Interviewer: Which surface of the target does the binder cover?

Designer: The target is a DNA-packaging protein, and the antibody Fv covers a patch of helices and adjoining loops. The heavy chain lies over a partly hydrophobic area, while the light chain faces mostly charged and polar side chains.

Interviewer: The target sequence is: MEELIRLTKQSLSIISTARLKDNEIELLIKAGIADLKRLGINASEMTEDSLIQSAIIMFVKSNFGNTDIKEKELAQNTNSLLCNNLSLSSEYKIKEEVDNNA

The starting Fv, numbered sequentially along each chain, is: VH: EVQLVESGGGLVQPGRSLRLSCTTSGFTYPGYWLSWFRQAPGKGLEWVGFIFKAGNYVTAEYAAFVKGRFTISRDDSRSIAYLQMTSLKPEDTAVYYCSREQGYEELYGYWGQGTLVTVSS VL: DILMTQTPLSLSVTPGQPASISCKSSQSLLDTDGDIVLYWYLQKPGQSPQLLIYEVSNRASGVPERFSGSGSGTDFTLKIRRVEAEDVGVYYCMQDRSLQKTFGQGTKVEIK

Here is the predicted structure of the unmutated complex.
Amino acid sequence: MEELIRLTKQSLSIISTARLKDNEIELLIKAGIADLKRLGINASEMTEDSLIQSAIIMFVKSNFGNTDIKEKELAQNTNSLLCNNLSLSSEYKIKEEVDNNA
Amino acid sequence: EVQLVESGGGLVQPGRSLRLSCTTSGFTYPGYWLSWFRQAPGKGLEWVGFIFKAGNYVTAEYAAFVKGRFTISRDDSRSIAYLQMTSLKPEDTAVYYCSREQGYEELYGYWGQGTLVTVSS
Amino acid sequence: DILMTQTPLSLSVTPGQPASISCKSSQSLLDTDGDIVLYWYLQKPGQSPQLLIYEVSNRASGVPERFSGSGSGTDFTLKIRRVEAEDVGVYYCMQDRSLQKTFGQGTKVEIK
Repeated sequence: MEELIRLTKQSLSIISTARLKDNEIELLIKAGIADLKRLGINASEMTEDSLIQSAIIMFVKSNFGNTDIKEKELAQNTNSLLCNNLSLSSEYKIKEEVDNNA
Repeated sequence: EVQLVESGGGLVQPGRSLRLSCTTSGFTYPGYWLSWFRQAPGKGLEWVGFIFKAGNYVTAEYAAFVKGRFTISRDDSRSIAYLQMTSLKPEDTAVYYCSREQGYEELYGYWGQGTLVTVSS
Repeated sequence: DILMTQTPLSLSVTPGQPASISCKSSQSLLDTDGDIVLYWYLQKPGQSPQLLIYEVSNRASGVPERFSGSGSGTDFTLKIRRVEAEDVGVYYCMQDRSLQKTFGQGTKVEIK
């Protein structure tokens, strides 16, 4: 978590002059993880994976700060591409062993 | 002009429900955070919970003493946030405030006037 | 939850004299950028709380220069250089390092 907070803040500071707090970034990271989970991606168990981290960071960039509309659209498009790639890989998918274990 | 107005307080019996409203206006920044706070008569301030929204993501967190009895929601089309209170106890008697951030640095810089909730037989 | 402890709980001050309020946290309020997420609020009699100081030492808009904040890690101080009659009320520290926001107990400031 702390490393992901650091990476996210570093990425945001390139495009934003706003001061960033750890609790805000942590909540936005949790939001990104929840968004990936809604898509069937096992993000909560893979927070050190570089593709998972990139998807989370792009989610945060597309939703946070005073960044202009063009940069938000770029981040959203990048997040969508990463989510699609992750969804196509079985190693990233949530295993539903209770309900779907046949 | 920036304003927050709480409403919906009143006298209610223990075990009943009440919904408070927080109407916001005049903000130029949409804000990610809106919190409810409370203050029992003659006591200090307590945080009750927040609702957070970033893009399509919406979540809420609560102080332990509400034990899943309170729910915070928002209706952005009407610029209203709600505090739904259920299973009310005499300990919930307080003035309830809503507050939100004013930009990234001045967290909870705007507060409403509060609405009194009295939980008594 | 991070426990916030204020001392004193009550303070009587002669007008024009300094006042000092202490706030201690049970955990460090330092974030990864070295910022410290500690806030001070004043609640004047019959009013809603108002923000005085954000992030330890920064005065909110419209707050007089006689108010100053300082501190580190877990120990924080609010000072009023010369107390005026309008400064009466209850002062609260709050931490925003955690998602579970917590306040100190409050310090009531009165004019002697």

How certain is what follows?

Designer: The structures and binding effects are computed, not measured, and may be mistaken. Each variant is compared with the baseline, the best design up to that point.

Interviewer: What does light-chain D31E do?

Designer: Asp31, in CDR-L1, forms a salt bridge with target Lys9 and rests against the like-charged target Asp22. The mutation is predicted to be neutral. Glutamate keeps the bridge and adds contact with target Lys21 and a hydrogen bond to the Asp22 backbone, but the likely repulsion remains.

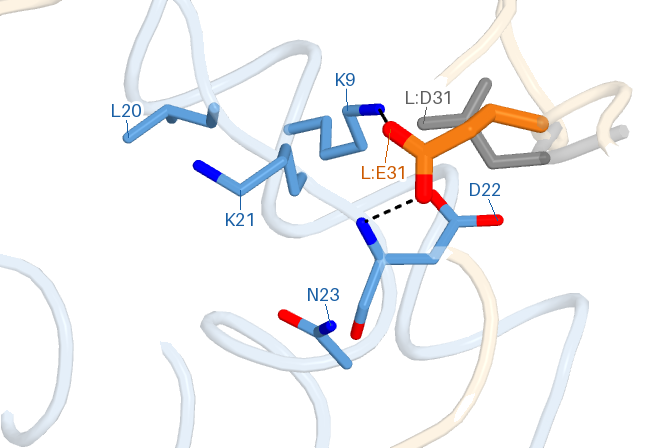
Light-chain D31E near target Lys9, Lys21 and Asp22, with the old side chain gray, the new one orange and target residues blue. Dashes in these pictures mark polar contacts in a single prediction; the discussion ignores those that don't recur across predictions.

Interviewer: And light-chain R97H?

Designer: Arg97, in CDR-L3, makes a salt bridge with target Asp22. Predicted binding is about unchanged. Histidine gives up the bridge and only brushes target Asn23, while heavy-chain Glu105 gains contact with target Arg19. The bridge appears dispensable.

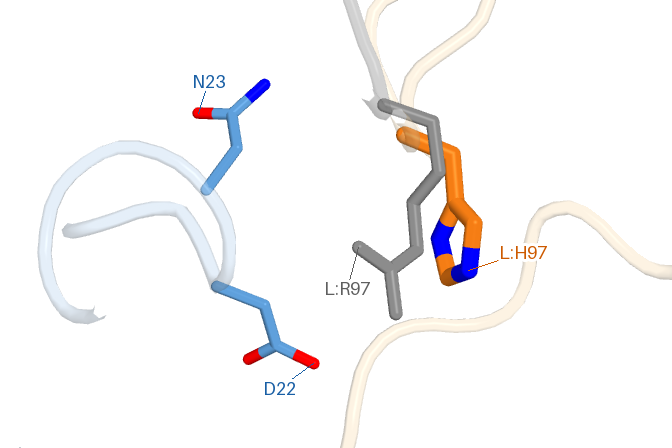
Light-chain R97H with target Asp22 and Asn23.

Interviewer: What about heavy-chain Y32R together with Y104G?

Designer: Tyr32, in CDR-H1, hydrogen-bonds to the backbone of target Asn63 and Gly65 and leans on Phe64. Tyr104, in CDR-H3, lies against target Ala18, Phe64, Gly65 and Asn66. The pair is predicted to be neutral. Arg32 forms a salt bridge with target Glu24, and Gly104 hardly reaches the target. The new charge pair may offset the lost aromatic packing, but the effects cannot be separated.

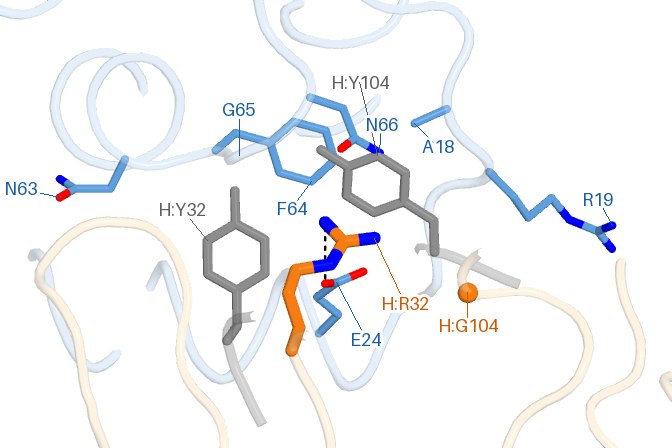
Heavy-chain Y32R and Y104G with target Ala18, Glu24 and Asn63 to Asn66.

Interviewer: How does light-chain D31N fare?

Designer: This replaces the aspartate that pairs with target Lys9 and sits near Asp22. The variant is expected to bind about as well as the baseline. Asparagine still touches Asp22 but has no charge, so losing an attraction and a repulsion together may even out.

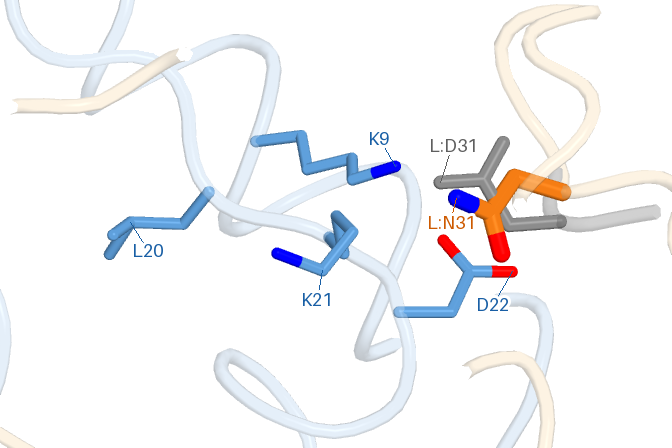
Light-chain D31N with target Lys9 and Asp22.

Interviewer: What happens with heavy-chain G103Y plus light-chain K101R?

Designer: Gly103, in CDR-H3, has no lasting target contact, and Lys101, in CDR-L3, only grazes target Asn23. Together the mutations are predicted to be beneficial, and both enter the baseline. Tyr103 also lacks a lasting contact, and Arg101 still only grazes Asn23, so the contacts do not explain the gain. Neither mutation can be credited alone.

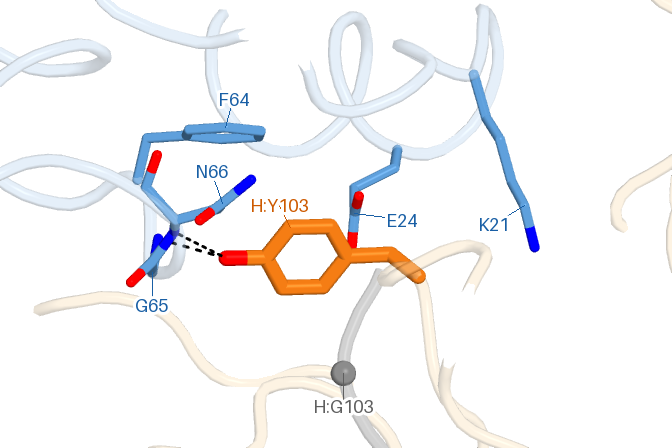
Heavy-chain G103Y near target Lys21, Glu24 and Phe64, with the old binder laid onto the new pose.

Interviewer: And heavy-chain G55R?

Designer: Gly55, in CDR-H2, scarcely touches target Asn63. Predicted binding is improved, and the mutation is carried forward. Arginine forms a salt bridge with target Asp35 and lies against Phe59 and Asn63. Its long side chain probably reaches surface that glycine leaves uncovered, outweighing the like charge of nearby target Arg38.

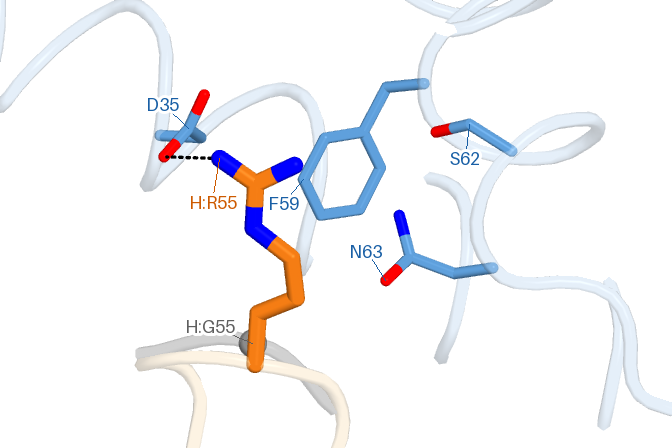
Heavy-chain G55R with target Asp35, Phe59 and Asn63.

Interviewer: What does heavy-chain Y29R do?

Designer: Tyr29, in CDR-H1, rests on target Gly65. The variant is expected to be a much weaker binder. Arginine finds no stable contact, and hydrogen bonds disappear between heavy-chain Trp33 and target Glu24, and between heavy-chain Glu105 and the target Arg19 backbone. The ring may both cover the glycine and support its own loop.

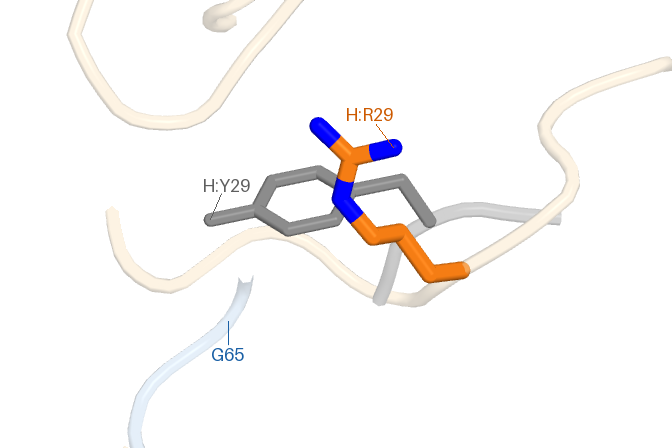
Heavy-chain Y29R with target Gly65.

Interviewer: What about light-chain D31E on the present baseline?

Designer: Here Asp31 pairs with target Lys9, touches Lys21 and Asp22, and already hydrogen-bonds to the Asp22 backbone. This time the mutation is predicted to be deleterious. Glutamate makes the same contacts, but the pose shifts, and heavy-chain Trp33 and Glu105 lose their hydrogen bonds to the target. With nothing left to gain locally, the extra length may simply displace the binder.

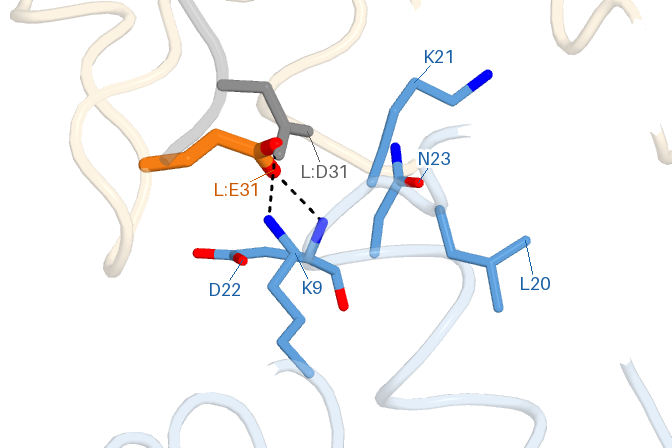
Light-chain D31E with target Lys9 and Leu20 to Asn23.

Interviewer: And light-chain D35G?

Designer: Asp35, in CDR-L1, has only marginal contact with target Arg19. Predicted binding is reduced. Glycine is equally marginal, and although other light-chain acids gain salt bridges to Arg19, light-chain Ile36 loses its packing there and Thr32 its hydrogen bond to target Lys9. Glycine may loosen the loop.

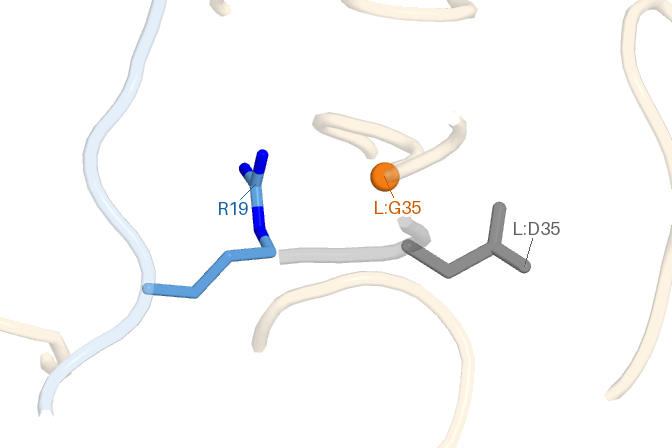
Light-chain D35G with target Arg19.

Interviewer: How does light-chain L99V fare?

Designer: Leu99, in CDR-L3, sits against target Asn23. The mutation is predicted to be strongly deleterious. Valine hardly reaches Asn23, heavy-chain Trp33 loses its hydrogen bond to target Glu24, and heavy-chain Tyr104 leaves target Ala18. Leucine's length probably helps seat the neighbouring loops too.

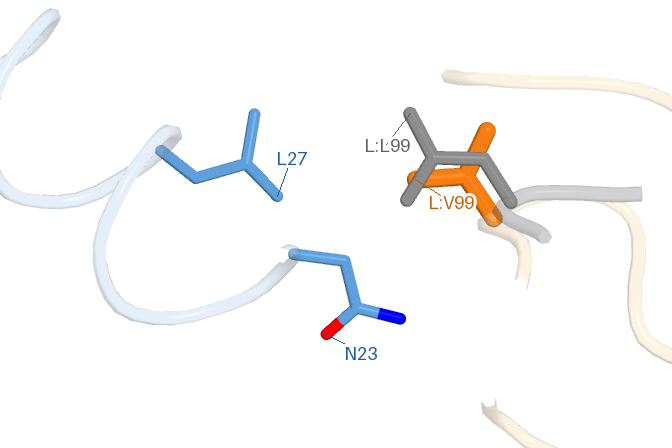
Light-chain L99V with target Asn23 and Leu27.

Interviewer: What happens with heavy-chain L34M?

Designer: Leu34, in CDR-H1, makes no persistent target contact. The variant is expected to be a weaker binder. Methionine makes none either, but heavy-chain Trp33 and Glu105 lose their hydrogen bonds to the target. The effect is presumably indirect, perhaps through altered packing beneath the adjacent tryptophan.

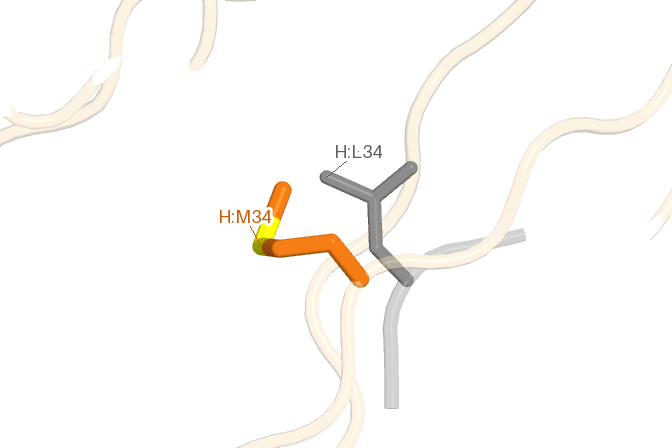
Heavy-chain L34M, with no target residue close enough to be drawn.

Interviewer: And heavy-chain F52V with R55K?

Designer: Phe52, in CDR-H2, covers target Leu27 and Leu28, while Arg55 pairs with target Asp35 and touches Phe59 and Asn63. Predicted binding is greatly reduced. Lysine keeps the salt bridge, but valine only skims Leu27. The pose shifts, and heavy-chain Tyr32 loses contacts with target Glu24, Leu28 and Asn63. Uncovering the leucines is a plausible cause, though lysine may share the cost.

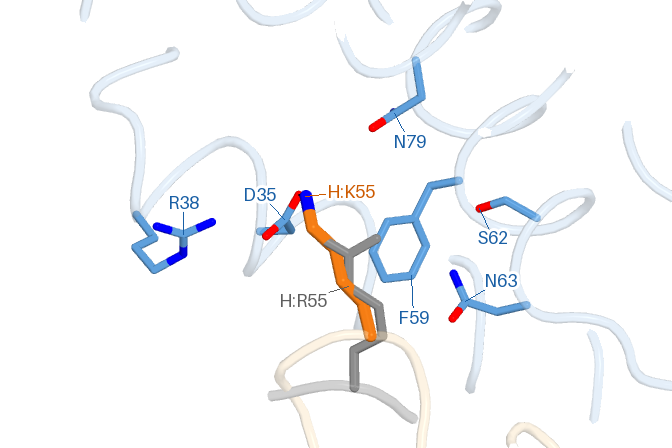
Heavy-chain R55K with target Asp35, Arg38, Phe59 and Asn63.

Interviewer: What does heavy-chain A54V do?

Designer: Ala54, in CDR-H2, lightly touches target Leu28 and Ala31. The variant is expected to be a stronger binder and becomes the baseline. Valine packs against target Leu28 and Asn63. Its added methyl groups probably fill space beside the hydrophobic patch, outweighing some lost contacts at light-chain Thr32.

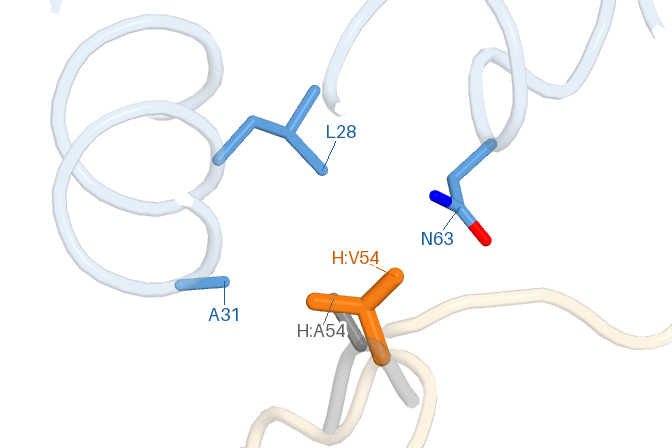
Heavy-chain A54V with target Leu28, Ala31 and Asn63.

Interviewer: What about heavy-chain Y104G by itself?

Designer: Tyr104 now lies against target Ala18, Glu24, Phe64 and Asn66, hydrogen-bonding to Glu24 and the Arg19 backbone. The mutation is predicted to be deleterious. Glycine only brushes Ala18 and Arg19, and heavy-chain Glu105 loses its hold on both, which suggests the tyrosine anchors the loop. The earlier neutral prediction involved a different baseline and heavy-chain Y32R, and either could explain the difference.

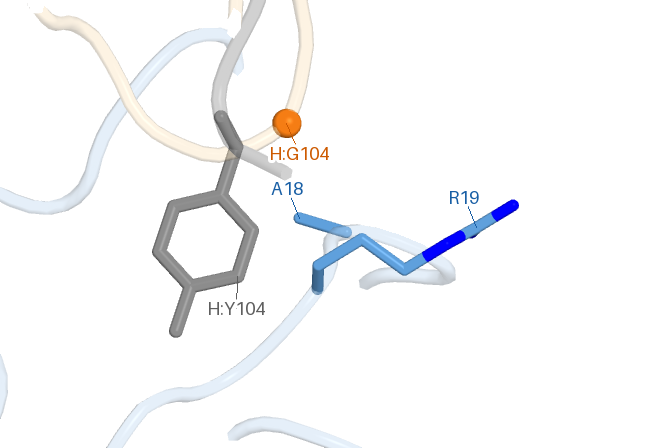
Heavy-chain Y104G with target Ala18 and Arg19, the old binder laid onto the new pose.

Interviewer: And light-chain D33T?

Designer: Asp33, in CDR-L1, forms a salt bridge with target Lys9 and hydrogen-bonds to the Leu20 backbone. Predicted binding is essentially unchanged, so the aspartate stays. Threonine loses those interactions but hydrogen-bonds to Lys9 and rests against it. A neutral polar group seems sufficient, perhaps because light-chain Asp31 still supplies a charge partner.

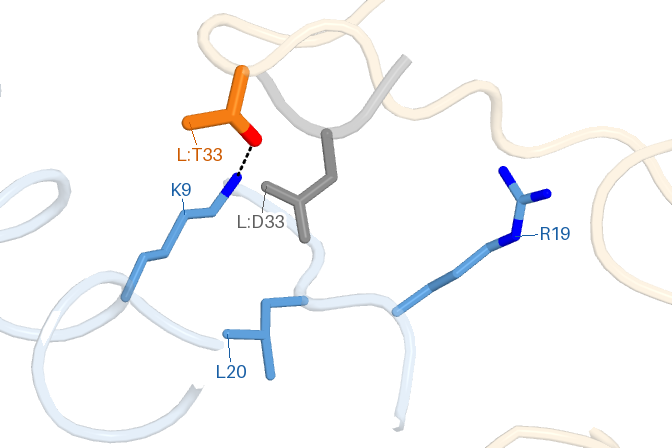
Light-chain D33T with target Lys9, Arg19 and Leu20.

Interviewer: How does heavy-chain T59I fare?

Designer: Thr59, in CDR-H2, touches target Leu27. The variant is expected to be a weaker binder. Isoleucine touches the same leucine and gains no new partner, while light-chain Asp31 loses its salt bridge to target Lys9. The local contacts offer no clear explanation.

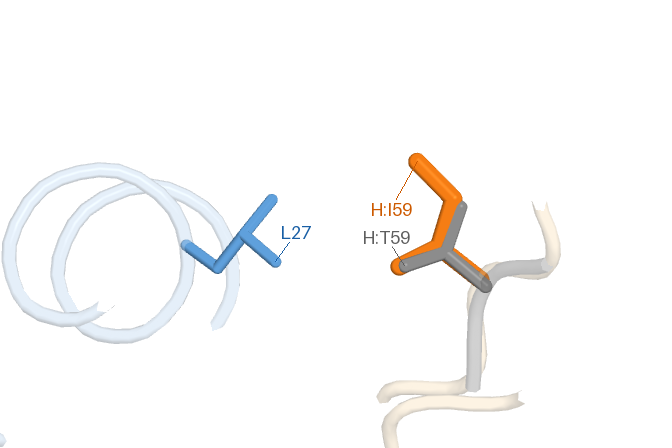
Heavy-chain T59I with target Leu27.

Interviewer: What happens with heavy-chain F52L and Y104W?

Designer: Phe52 spans target Leu27 and Leu28, and Tyr104 links target Ala18 and Arg19 with Glu24, Phe64 and Asn66. The pair is predicted to be strongly deleterious. Leu52 retains only Leu27. Trp104 keeps Glu24 and Phe64 and adds Gly65, but loses Ala18, Arg19 and Asn66. Both replacements may fit less well, and their shares of the loss are unknown.

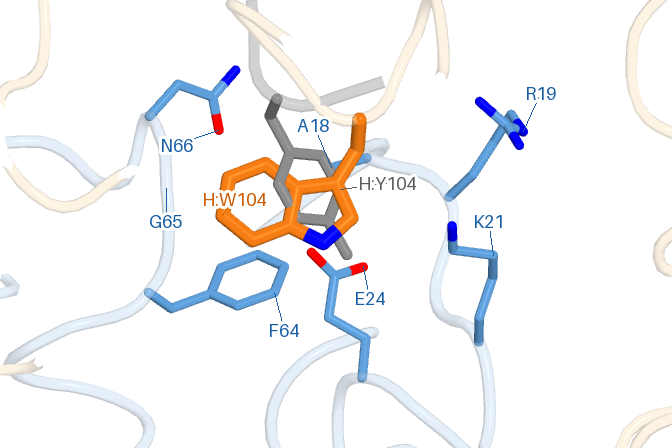
Heavy-chain Y104W with target Ala18, Arg19, Glu24 and Phe64 to Asn66.

Interviewer: Which design is best overall?

Designer: The one carrying heavy-chain A54V, G55R and G103Y with light-chain K101R. It is expected to be a much stronger binder than the start, and its modelled interface is confident.

Its sequence is: VH: EVQLVESGGGLVQPGRSLRLSCTTSGFTYPGYWLSWFRQAPGKGLEWVGFIFKVRNYVTAEYAAFVKGRFTISRDDSRSIAYLQMTSLKPEDTAVYYCSREQYYEELYGYWGQGTLVTVSS VL: DILMTQTPLSLSVTPGQPASISCKSSQSLLDTDGDIVLYWYLQKPGQSPQLLIYEVSNRASGVPERFSGSGSGTDFTLKIRRVEAEDVGVYYCMQDRSLQRTFGQGTKVEIK

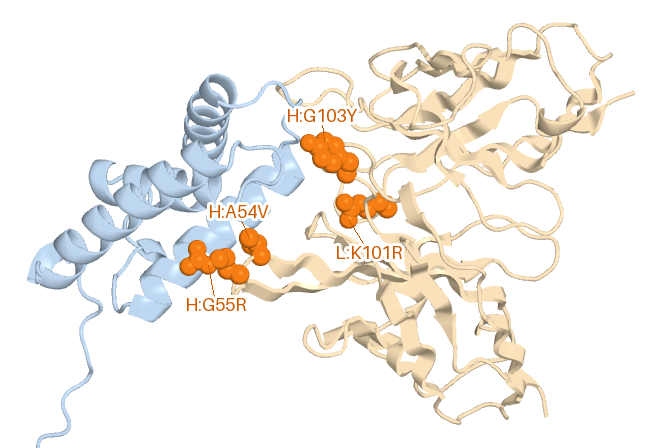
The final complex, with the target pale blue, the binder pale orange and side chains that differ from the start as orange spheres.

Interviewer: So what does this target want from a binder?

Designer: The predictions favor close hydrophobic cover of target Leu27 and Leu28, from heavy-chain Trp33, Phe52 and Val54. At heavy-chain position 55 they favor arginine reaching target Phe59 and Asn63. Its salt bridge to Asp35 is absent from the final model, so packing may matter more than charge.

They also favor heavy-chain Tyr29 over target Gly65, and heavy-chain Tyr104 bonding to target Glu24 and the Arg19 backbone. The hydrogen bond from heavy-chain Trp33 to Glu24 looks worth protecting, since several variants with reduced predicted binding lose it. On the light chain, Leu99 suits target Asn23, and acids face target Lys9 and Lys21, although the individual salt bridges from light-chain positions 31, 33 and 97 appear replaceable.

The predictions argue against shortening light-chain Leu99, removing the rings of heavy-chain Tyr29 or Tyr104, and probably shrinking heavy-chain Phe52. They also disfavor light-chain Gly35 and heavy-chain Met34 or Ile59, which add no contact of their own, and light-chain Glu31 once aspartate already reaches the same partners.